# Designing a minibinder against a Micrarchaeota ribosomal subunit interface protein

How can a small protein cover exposed hydrophobic side chains when charged ones crowd around them? That was the problem posed by a largely helical site on the ribosomal subunit interface protein of unclassified Candidatus Micrarchaeota, possibly represented here by one domain. All structures and binding outcomes below were computed, with no experimental backing.

Target sequence: MEIGYMVLRRIKRKARALRGKVFSKLGYVPANVTVSGLKAGEQVFQESVLEECRSSLRKIRKRVRASELKVHVKSSQRGKGRRFEIKGTVILVHGMLHASASDRDLYLALTRVLYELEHAAMHSRK

Starting binder: NDEKVRKFAEKVMEALKGLSNEQIAAIITQAKKAVMDSAPLLSDEDLEFFGNLLKKLIEAYKDNEQLADALKFIYQMYPKDVAEYKARKAQ

In silico complex, binder last:
């Protein structure tokens, strides 16, 4: 099957469902990932951040017994641009992993936090 | 090719007309997830096509800054997802 048709069919199906007022839980959140702190104008990022956090938690769980990943995003306006401060916490059976990063680029701040948590998980395999 | 990707981008935009920015970004995020879930069945050319489609959608939505920014975020993640898939597959 050509990928273009697969993607288009999925998009049409979901768009049709939304237009039919089947209020959908687009981007259902697994119980073990929380993303908080995005402002109203930043909600367009919510599902993408959640999906990246899910992927990171799956990787962490291959290394350690982790129950949950919490990510908090704080943005502040500085002149013409925004700055994102991100704090991540992985809940372990015995303890926690913490990481934080700040950047004007949401992608860079998020990927640094997730990389640090993943790296910490590798070194805390016990 | 580039023309094929552009035509598909146009069809995607038509399917998404009338939806909010949040809805569109969520649908495209889910489409990326579906592509990655299907990656074992996809060629490298298929994976490249989806990346090019995201790029075309960013261009097509350039006048909608909020949505274009969300799509750029999705696009930044996609090569990383593909690279991680290929690394995992090689093991």
């Amino acid at each position: 099957m050509e990928i273009g048709y697969m993607v288009l069919r999925r998009i049409k199906r979901k768009a049709r469902a939304l237009r039919g007022k089947v209020f959908s839980k687009l981007g259902y959140v697994p119980a073990n990932v929380t993303v908080s702190g995005l402002k109203a104008g930043e909600q367009v990022f919510q599902e993408s951040v959640l999906e990246e956090c899910r992927s990171s938690l799956r990787k962490i769980r291959k290394r350690v017994r982790a129950s949950e990943l919490k990510v908090h995003v704080k943005s502040s306006q500085r002149g013409k641009g925004r700055r994102f401060e991100i704090k991540g916490t992985v809940i372990l059976v015995h303890g926690m992993l913490h990481a934080s990063a700040s950047d004007r680029d949401l992608y860079l701040a998020l990927t640094r936090v997730l990389y640090e948590l993943e790296h910490a998980a590798m070194h805390s395999r016990k | 090719n580039d023309e094929k990707v552009r035509k598909f981008a146009e069809k995607v935009m038509e399917a998404l007309k009338g939806l909010s920015n949040e809805q569109i970004a969520a649908i495209i995020t889910q489409a990326k997830k579906a592509v990655m879930d299907s990656a074992p069945l996809l060629s490298d050319e298929d994976l490249e096509f989806f990346g090019n489609l995201l790029k075309k959608l960013i261009e097509a939505y350039k006048d909608n800054e909020q949505l274009a920014d969300a799509l750029k975020f999705i696009y930044q993640m996609y090569p990383k997802d593909v690279a991680e898939y290929k690394a995992r597959k090689a093991q």

The binder had 91 residues in four helices. Each mutant was made from, and compared with, the best design so far, called the template. Residues belong to the binder unless marked as the target's.

## T29 to N, F73 to Y

Per the model, T to N at position 29 with F to Y at position 73 probably lowered affinity sharply. In helix 2, T29 had hydrogen-bonded to target S48. In helix 4, F73 had nestled among target F45, S48, V49, L106 and Y107. The mutant could not be placed reliably, though a hydroxyl might fit poorly in that mostly nonpolar patch.

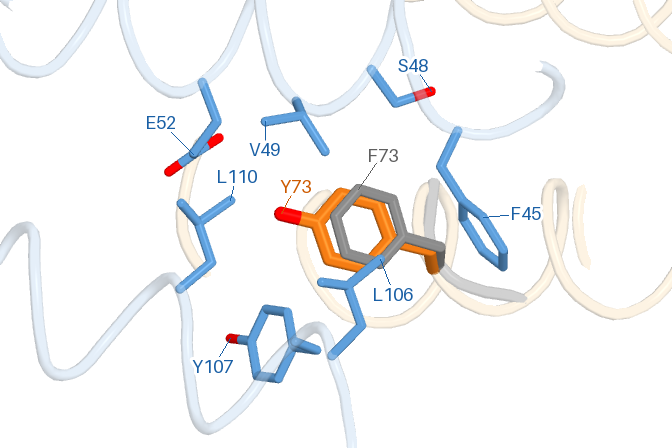
F to Y at position 73, overlaid on the template's pose near target F45, V49 and Y107, with the old side chain gray, the new orange and target residues blue. Each close-up shows one of several predicted models, with close polar atoms joined by dashes; the discussion ignores those that don't recur across predictions.

## K17 to Q, F73 to S

On this prediction, K to Q at position 17 with F to S at position 73 would make binding much weaker. No dependable pose emerged. Loop residue K17 had bonded to target R19 through its backbone, which glutamine also has, so losing the F73 ring seemed the likelier cause.

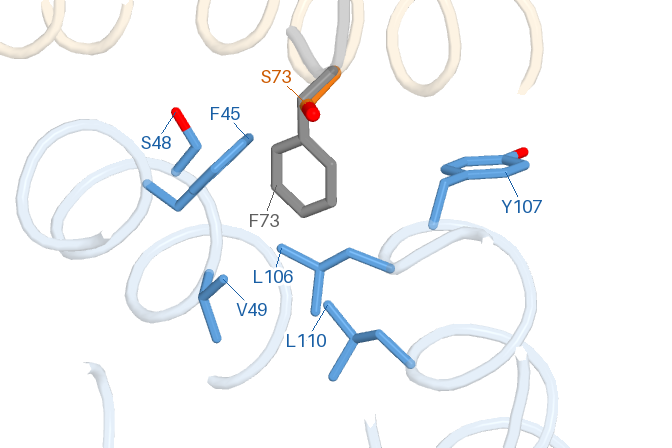
F to S at position 73, overlaid on the template's pose near target F45, L106 and Y107.

## A25 to V, K33 to H

Predicted affinity went down steeply with A to V at position 25 and K to H at position 33. In helix 2, A25 had rested on target V44 and K33 on target E51. Branched valine may have crowded the interface, but the pose was too uncertain to tell.

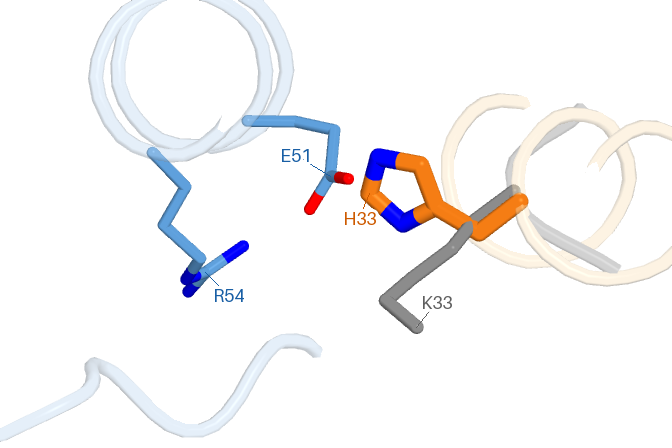
K to H at position 33, overlaid on the template's pose near target E51 and R54.

## A26 to D, F49 to D

The binder was changed by A to D at position 26 and F to D at position 49. What followed for predicted binding was severe impairment. A26 had touched target L26 and E47; aspartate lost the leucine and set its negative charge beside the glutamate. In helix 3, F49 had covered target I3 and G4, whereas D49 met only target M1. Repulsion and lost hydrophobic packing plausibly both contributed.

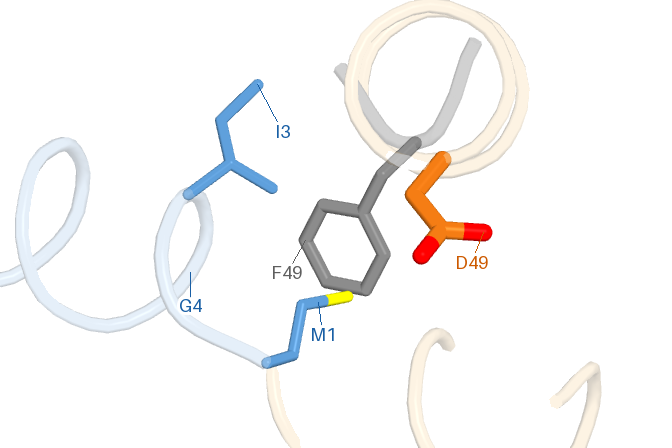
F to D at position 49, with target M1, I3 and G4.

## Q30 to R, S38 to R, D69 to E

Introduced into the template, Q to R at position 30, S to R at position 38 and D to E at position 69 produced a predicted gain in binding. In helix 2, Q30 had leaned on target K14, while R30 formed a salt bridge with target E47 and a hydrogen bond to the target's L26 backbone. R38 lay against target M6, which serine had only grazed. In helix 4, the longer E69 settled onto target F45 and paired with target R82.

These gains apparently outweighed placing the arginines near target K14 and R10, both positive. All three mutations were carried forward.

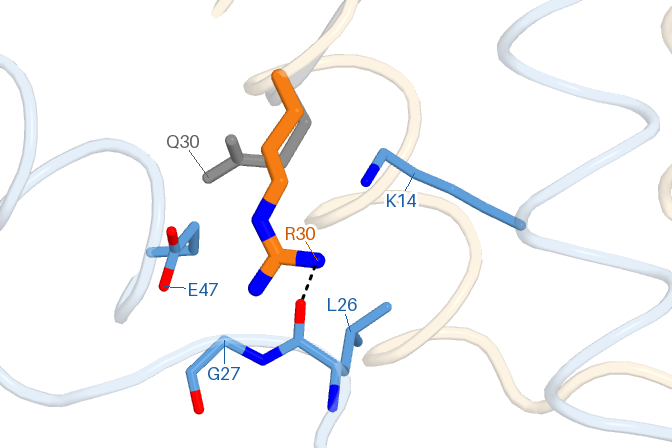
Q to R at position 30, with target K14, L26 and E47.

## I27 to K, I28 to Q

Per the model, I to K at position 27 with I to Q at position 28 probably cut affinity drastically. In helix 2, I27 had sat against target I11 and K14, while I28 brushed target I11. No trustworthy pose remained, perhaps because polar groups replaced hydrophobic cover and put a positive charge near target K14.

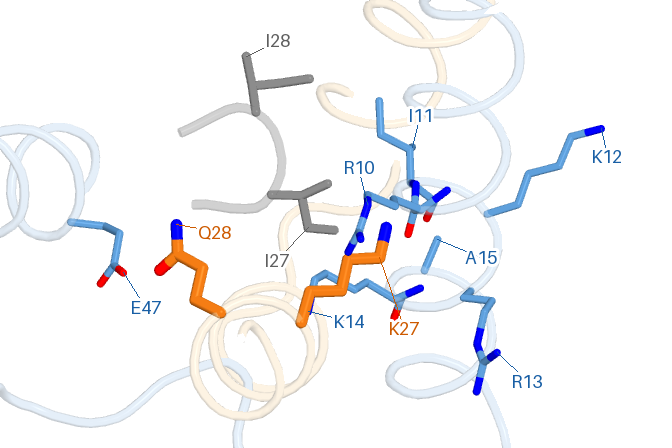
I to K at position 27 and I to Q at position 28, overlaid on the template's pose near target I11 and K14.

## E22 to M, A70 to L, R88 to W

On this prediction, E to M at position 22, A to L at position 70 and R to W at position 88 would make binding far weaker. E22 in helix 2 and A70 in helix 4 had both touched target V44; R88 had no lasting partner. The pose became uncertain, possibly because leucine needed more room than alanine.

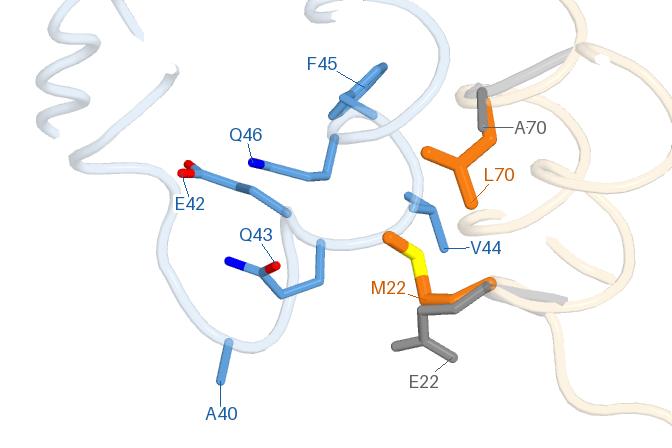
E to M at position 22 and A to L at position 70, overlaid on the template's pose near target Q43, V44 and F45.

## Q66 to V, F73 to S

Predicted affinity fell sharply with Q to V at position 66 and F to S at position 73. Valine could not replace the hydrogen bond from Q66, in helix 4, to the target's G41 backbone, and serine again removed the aromatic ring. Either loss might explain the lack of a reliable pose.

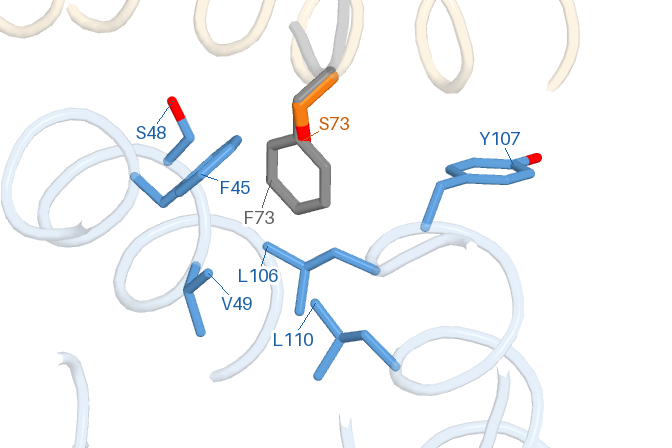
F to S at position 73, overlaid on the template's pose near target F45, V49 and Y107.

## K17 to E, R38 to Y

The binder received K to E at position 17 and R to Y at position 38, and predicted binding was greatly impaired. E17 kept the backbone bond to target R19 despite the reversed charge. Y38 lost arginine's hold on target M6, and L19 left target L18. These modest changes did not fully explain so large a drop.

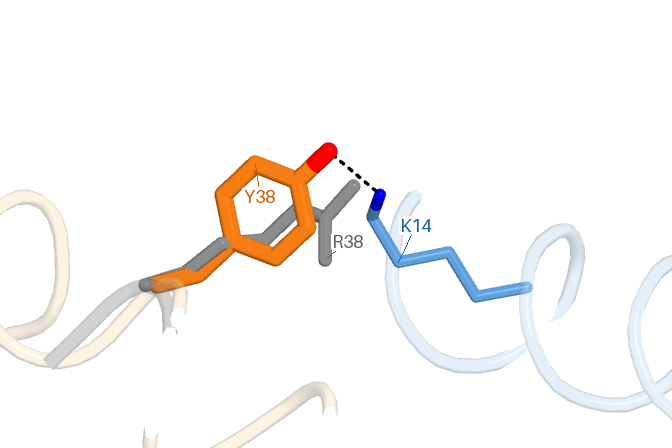
R to Y at position 38, with the old binder overlaid on the new pose near target K14.

## E14 to A, A26 to G

Introduced into the template, E to A at position 14 and A to G at position 26 produced a predicted loss in binding. Position 14, in helix 1, only skimmed target R19 either way. G26 lost target L26 and hardly reached target E47, suggesting that alanine's methyl group had filled useful space. Glycine also tends to loosen helices.

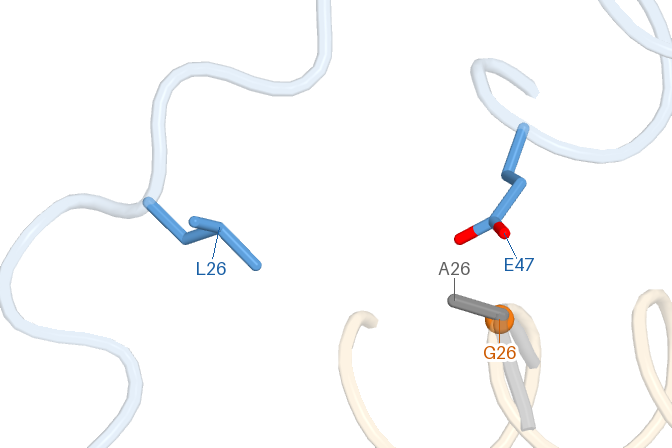
A to G at position 26, with target L26 and E47.

## Q23 to K, L53 to F

Per the model, Q to K at position 23 with L to F at position 53 probably boosted affinity. Q23, early in helix 2, had rested on target L18 and L26. K23 kept the first contact and added hydrogen bonds to the backbone of target L18 and K21, as suits an amine facing carbonyl oxygens. Position 53, in helix 3, merely traded a glancing contact with target V7 for one with target I11. Lysine was the likelier contributor, and both mutations joined the template.

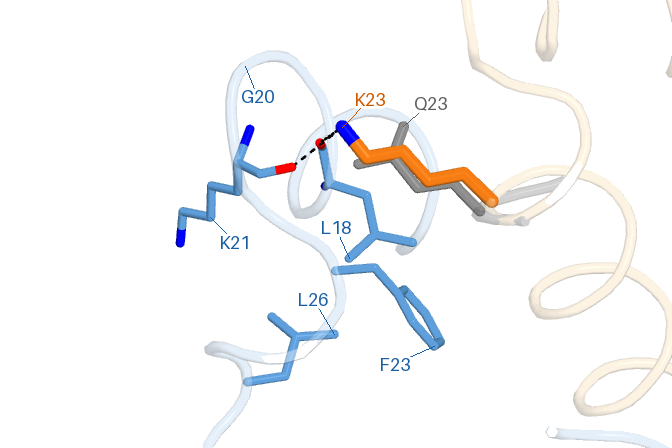
Q to K at position 23, with target L18, K21 and F23.

## A70 to K, K80 to E

On this prediction, A to K at position 70 with K to E at position 80 would weaken binding greatly. A70 had lain against target V44, an awkward spot for a long, charged residue. K80, further along helix 4, had formed a salt bridge with target E52, which glutamate would repel. Without a credible pose, both explanations remained inferences.

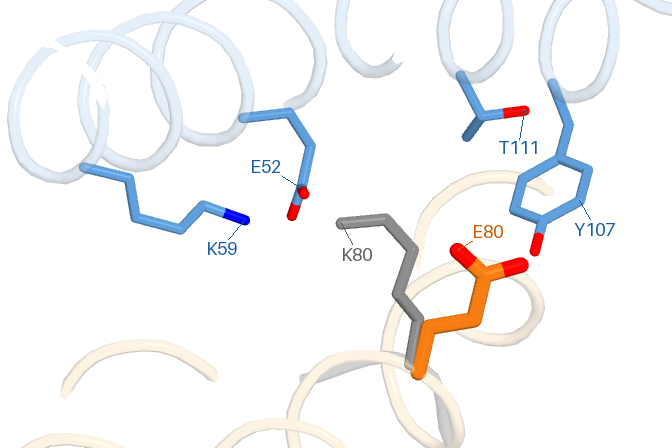
K to E at position 80, overlaid on the template's pose near target E52 and K59.

## V12 to W, A15 to N, R88 to N

Predicted affinity dropped heavily with V to W at position 12, A to N at position 15 and R to N at position 88. In helix 1, W12 met target A15 instead of target I11, and N15 lost the backbone bond to target R19. Position 88 stayed out of contact. The pose shifted, and F8 lost target G4 and V7, suggesting that larger residues had displaced this helix.

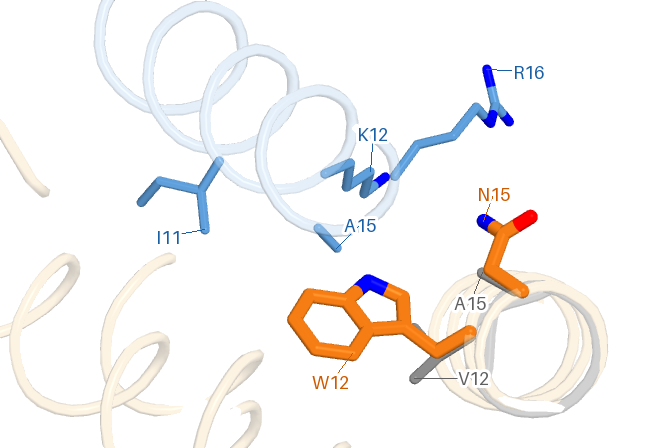
V to W at position 12 and A to N at position 15, with the old binder overlaid on the new pose near target I11, A15 and R16.

## K23 to V, A25 to Y, A26 to H

The binder was changed by K to V at position 23, A to Y at position 25 and A to H at position 26. Severe impairment of predicted binding followed, with no convincing pose. Valine could not make lysine's hydrogen bonds, and two rings probably overfilled the alanine sites against target V44, F23 and E47.

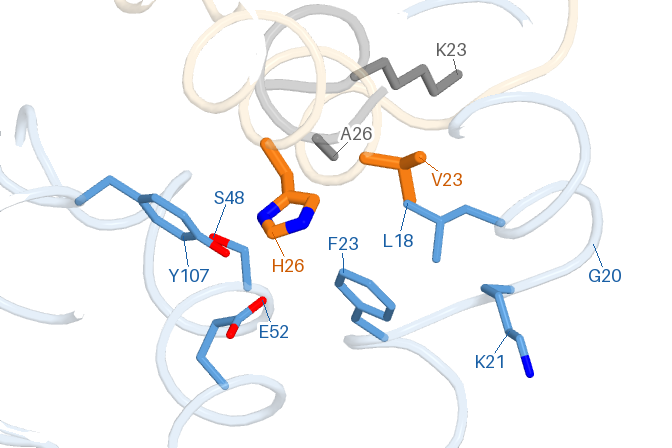
K to V at position 23 and A to H at position 26, with target L18, K21 and F23.

## R6 to K, P79 to M

Introduced into the template, R to K at position 6 and P to M at position 79 produced a gain in predicted binding. Neither position touched the target steadily before or after, and T29 lost target E51, so the contacts offered no explanation. Removing proline may have steadied helix 4. Both mutations were kept.

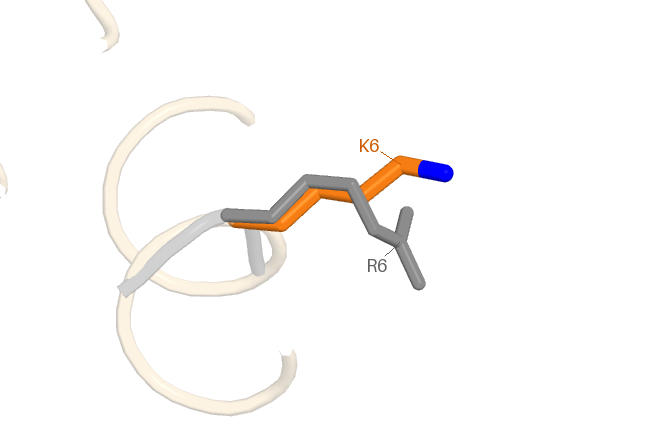
R to K at position 6, with no target residue near enough to draw.

## L19 to E, D46 to W

Per the model, L to E at position 19 with D to W at position 46 probably lowered affinity greatly. Loop residue L19 had lain against target A15 and R19; glutamate only grazed the arginine. In helix 3, W46 exchanged aspartate's contact with target I3 for target G4, V7 and L8. Meanwhile A15 and K23 each lost a hydrogen bond, and L16 left target I11. The new packing apparently could not compensate.

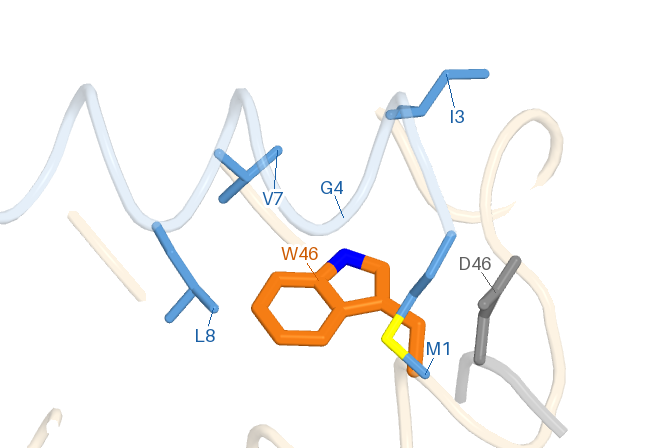
D to W at position 46, with target I3, G4, V7 and L8.

## L42 to S, A70 to W

On this prediction, L to S at position 42 with A to W at position 70 would make binding much weaker. Loop residue L42 had covered target I3, and A70 had fitted against target V44 and F45. The mutant's placement was unreliable; serine may have been too small and polar, and tryptophan too large.

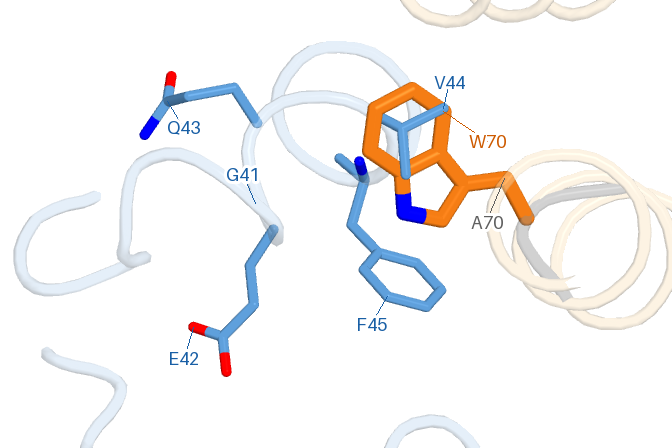
A to W at position 70, overlaid on the template's pose near target V44 and F45.

## What this target wants from a binder

The best design carried K6, K23, R30, R38, F53, E69 and M79. Its modelled interface was confident, and its predicted binding far surpassed the starting binder's.

Final binder: NDEKVKKFAEKVMEALKGLSNEKIAAIITRAKKAVMDRAPLLSDEDLEFFGNFLKKLIEAYKDNEQLAEALKFIYQMYMKDVAEYKARKAQ

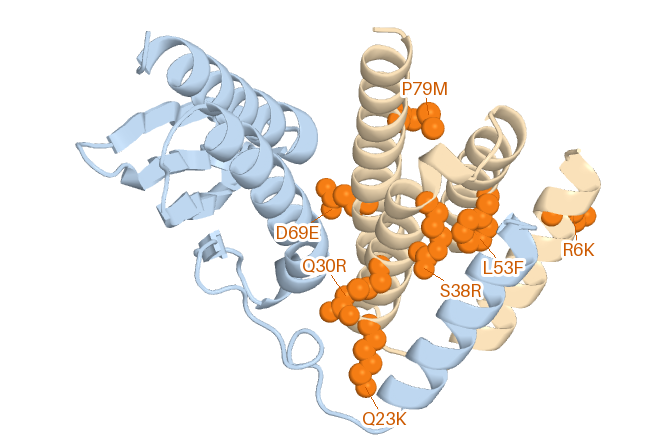
The final complex, with the target pale blue, the binder pale orange and side chains that differ from the start as orange spheres.

No mutation was tested alone, so lessons about single positions remained inferences. The predictions favored hydrophobic cover in two regions: F73 among target F45, V49, L106 and Y107, and V12, L19, I27, L42 and F49 along the target helix bearing I3, I11 and A15. They favored alanine at positions 15, 25, 26 and 70, where the surfaces came close. Around this packing, they favored long polar side chains with partners in reach: K23 at the backbone of target L18 and K21, R30 at target E47, and E69 at target R82.

The changes to avoid, on these predictions, were bulk at the alanine sites, glycine or aspartate at position 26, tyrosine or serine at position 73, and polar replacements for the hydrophobic contacts.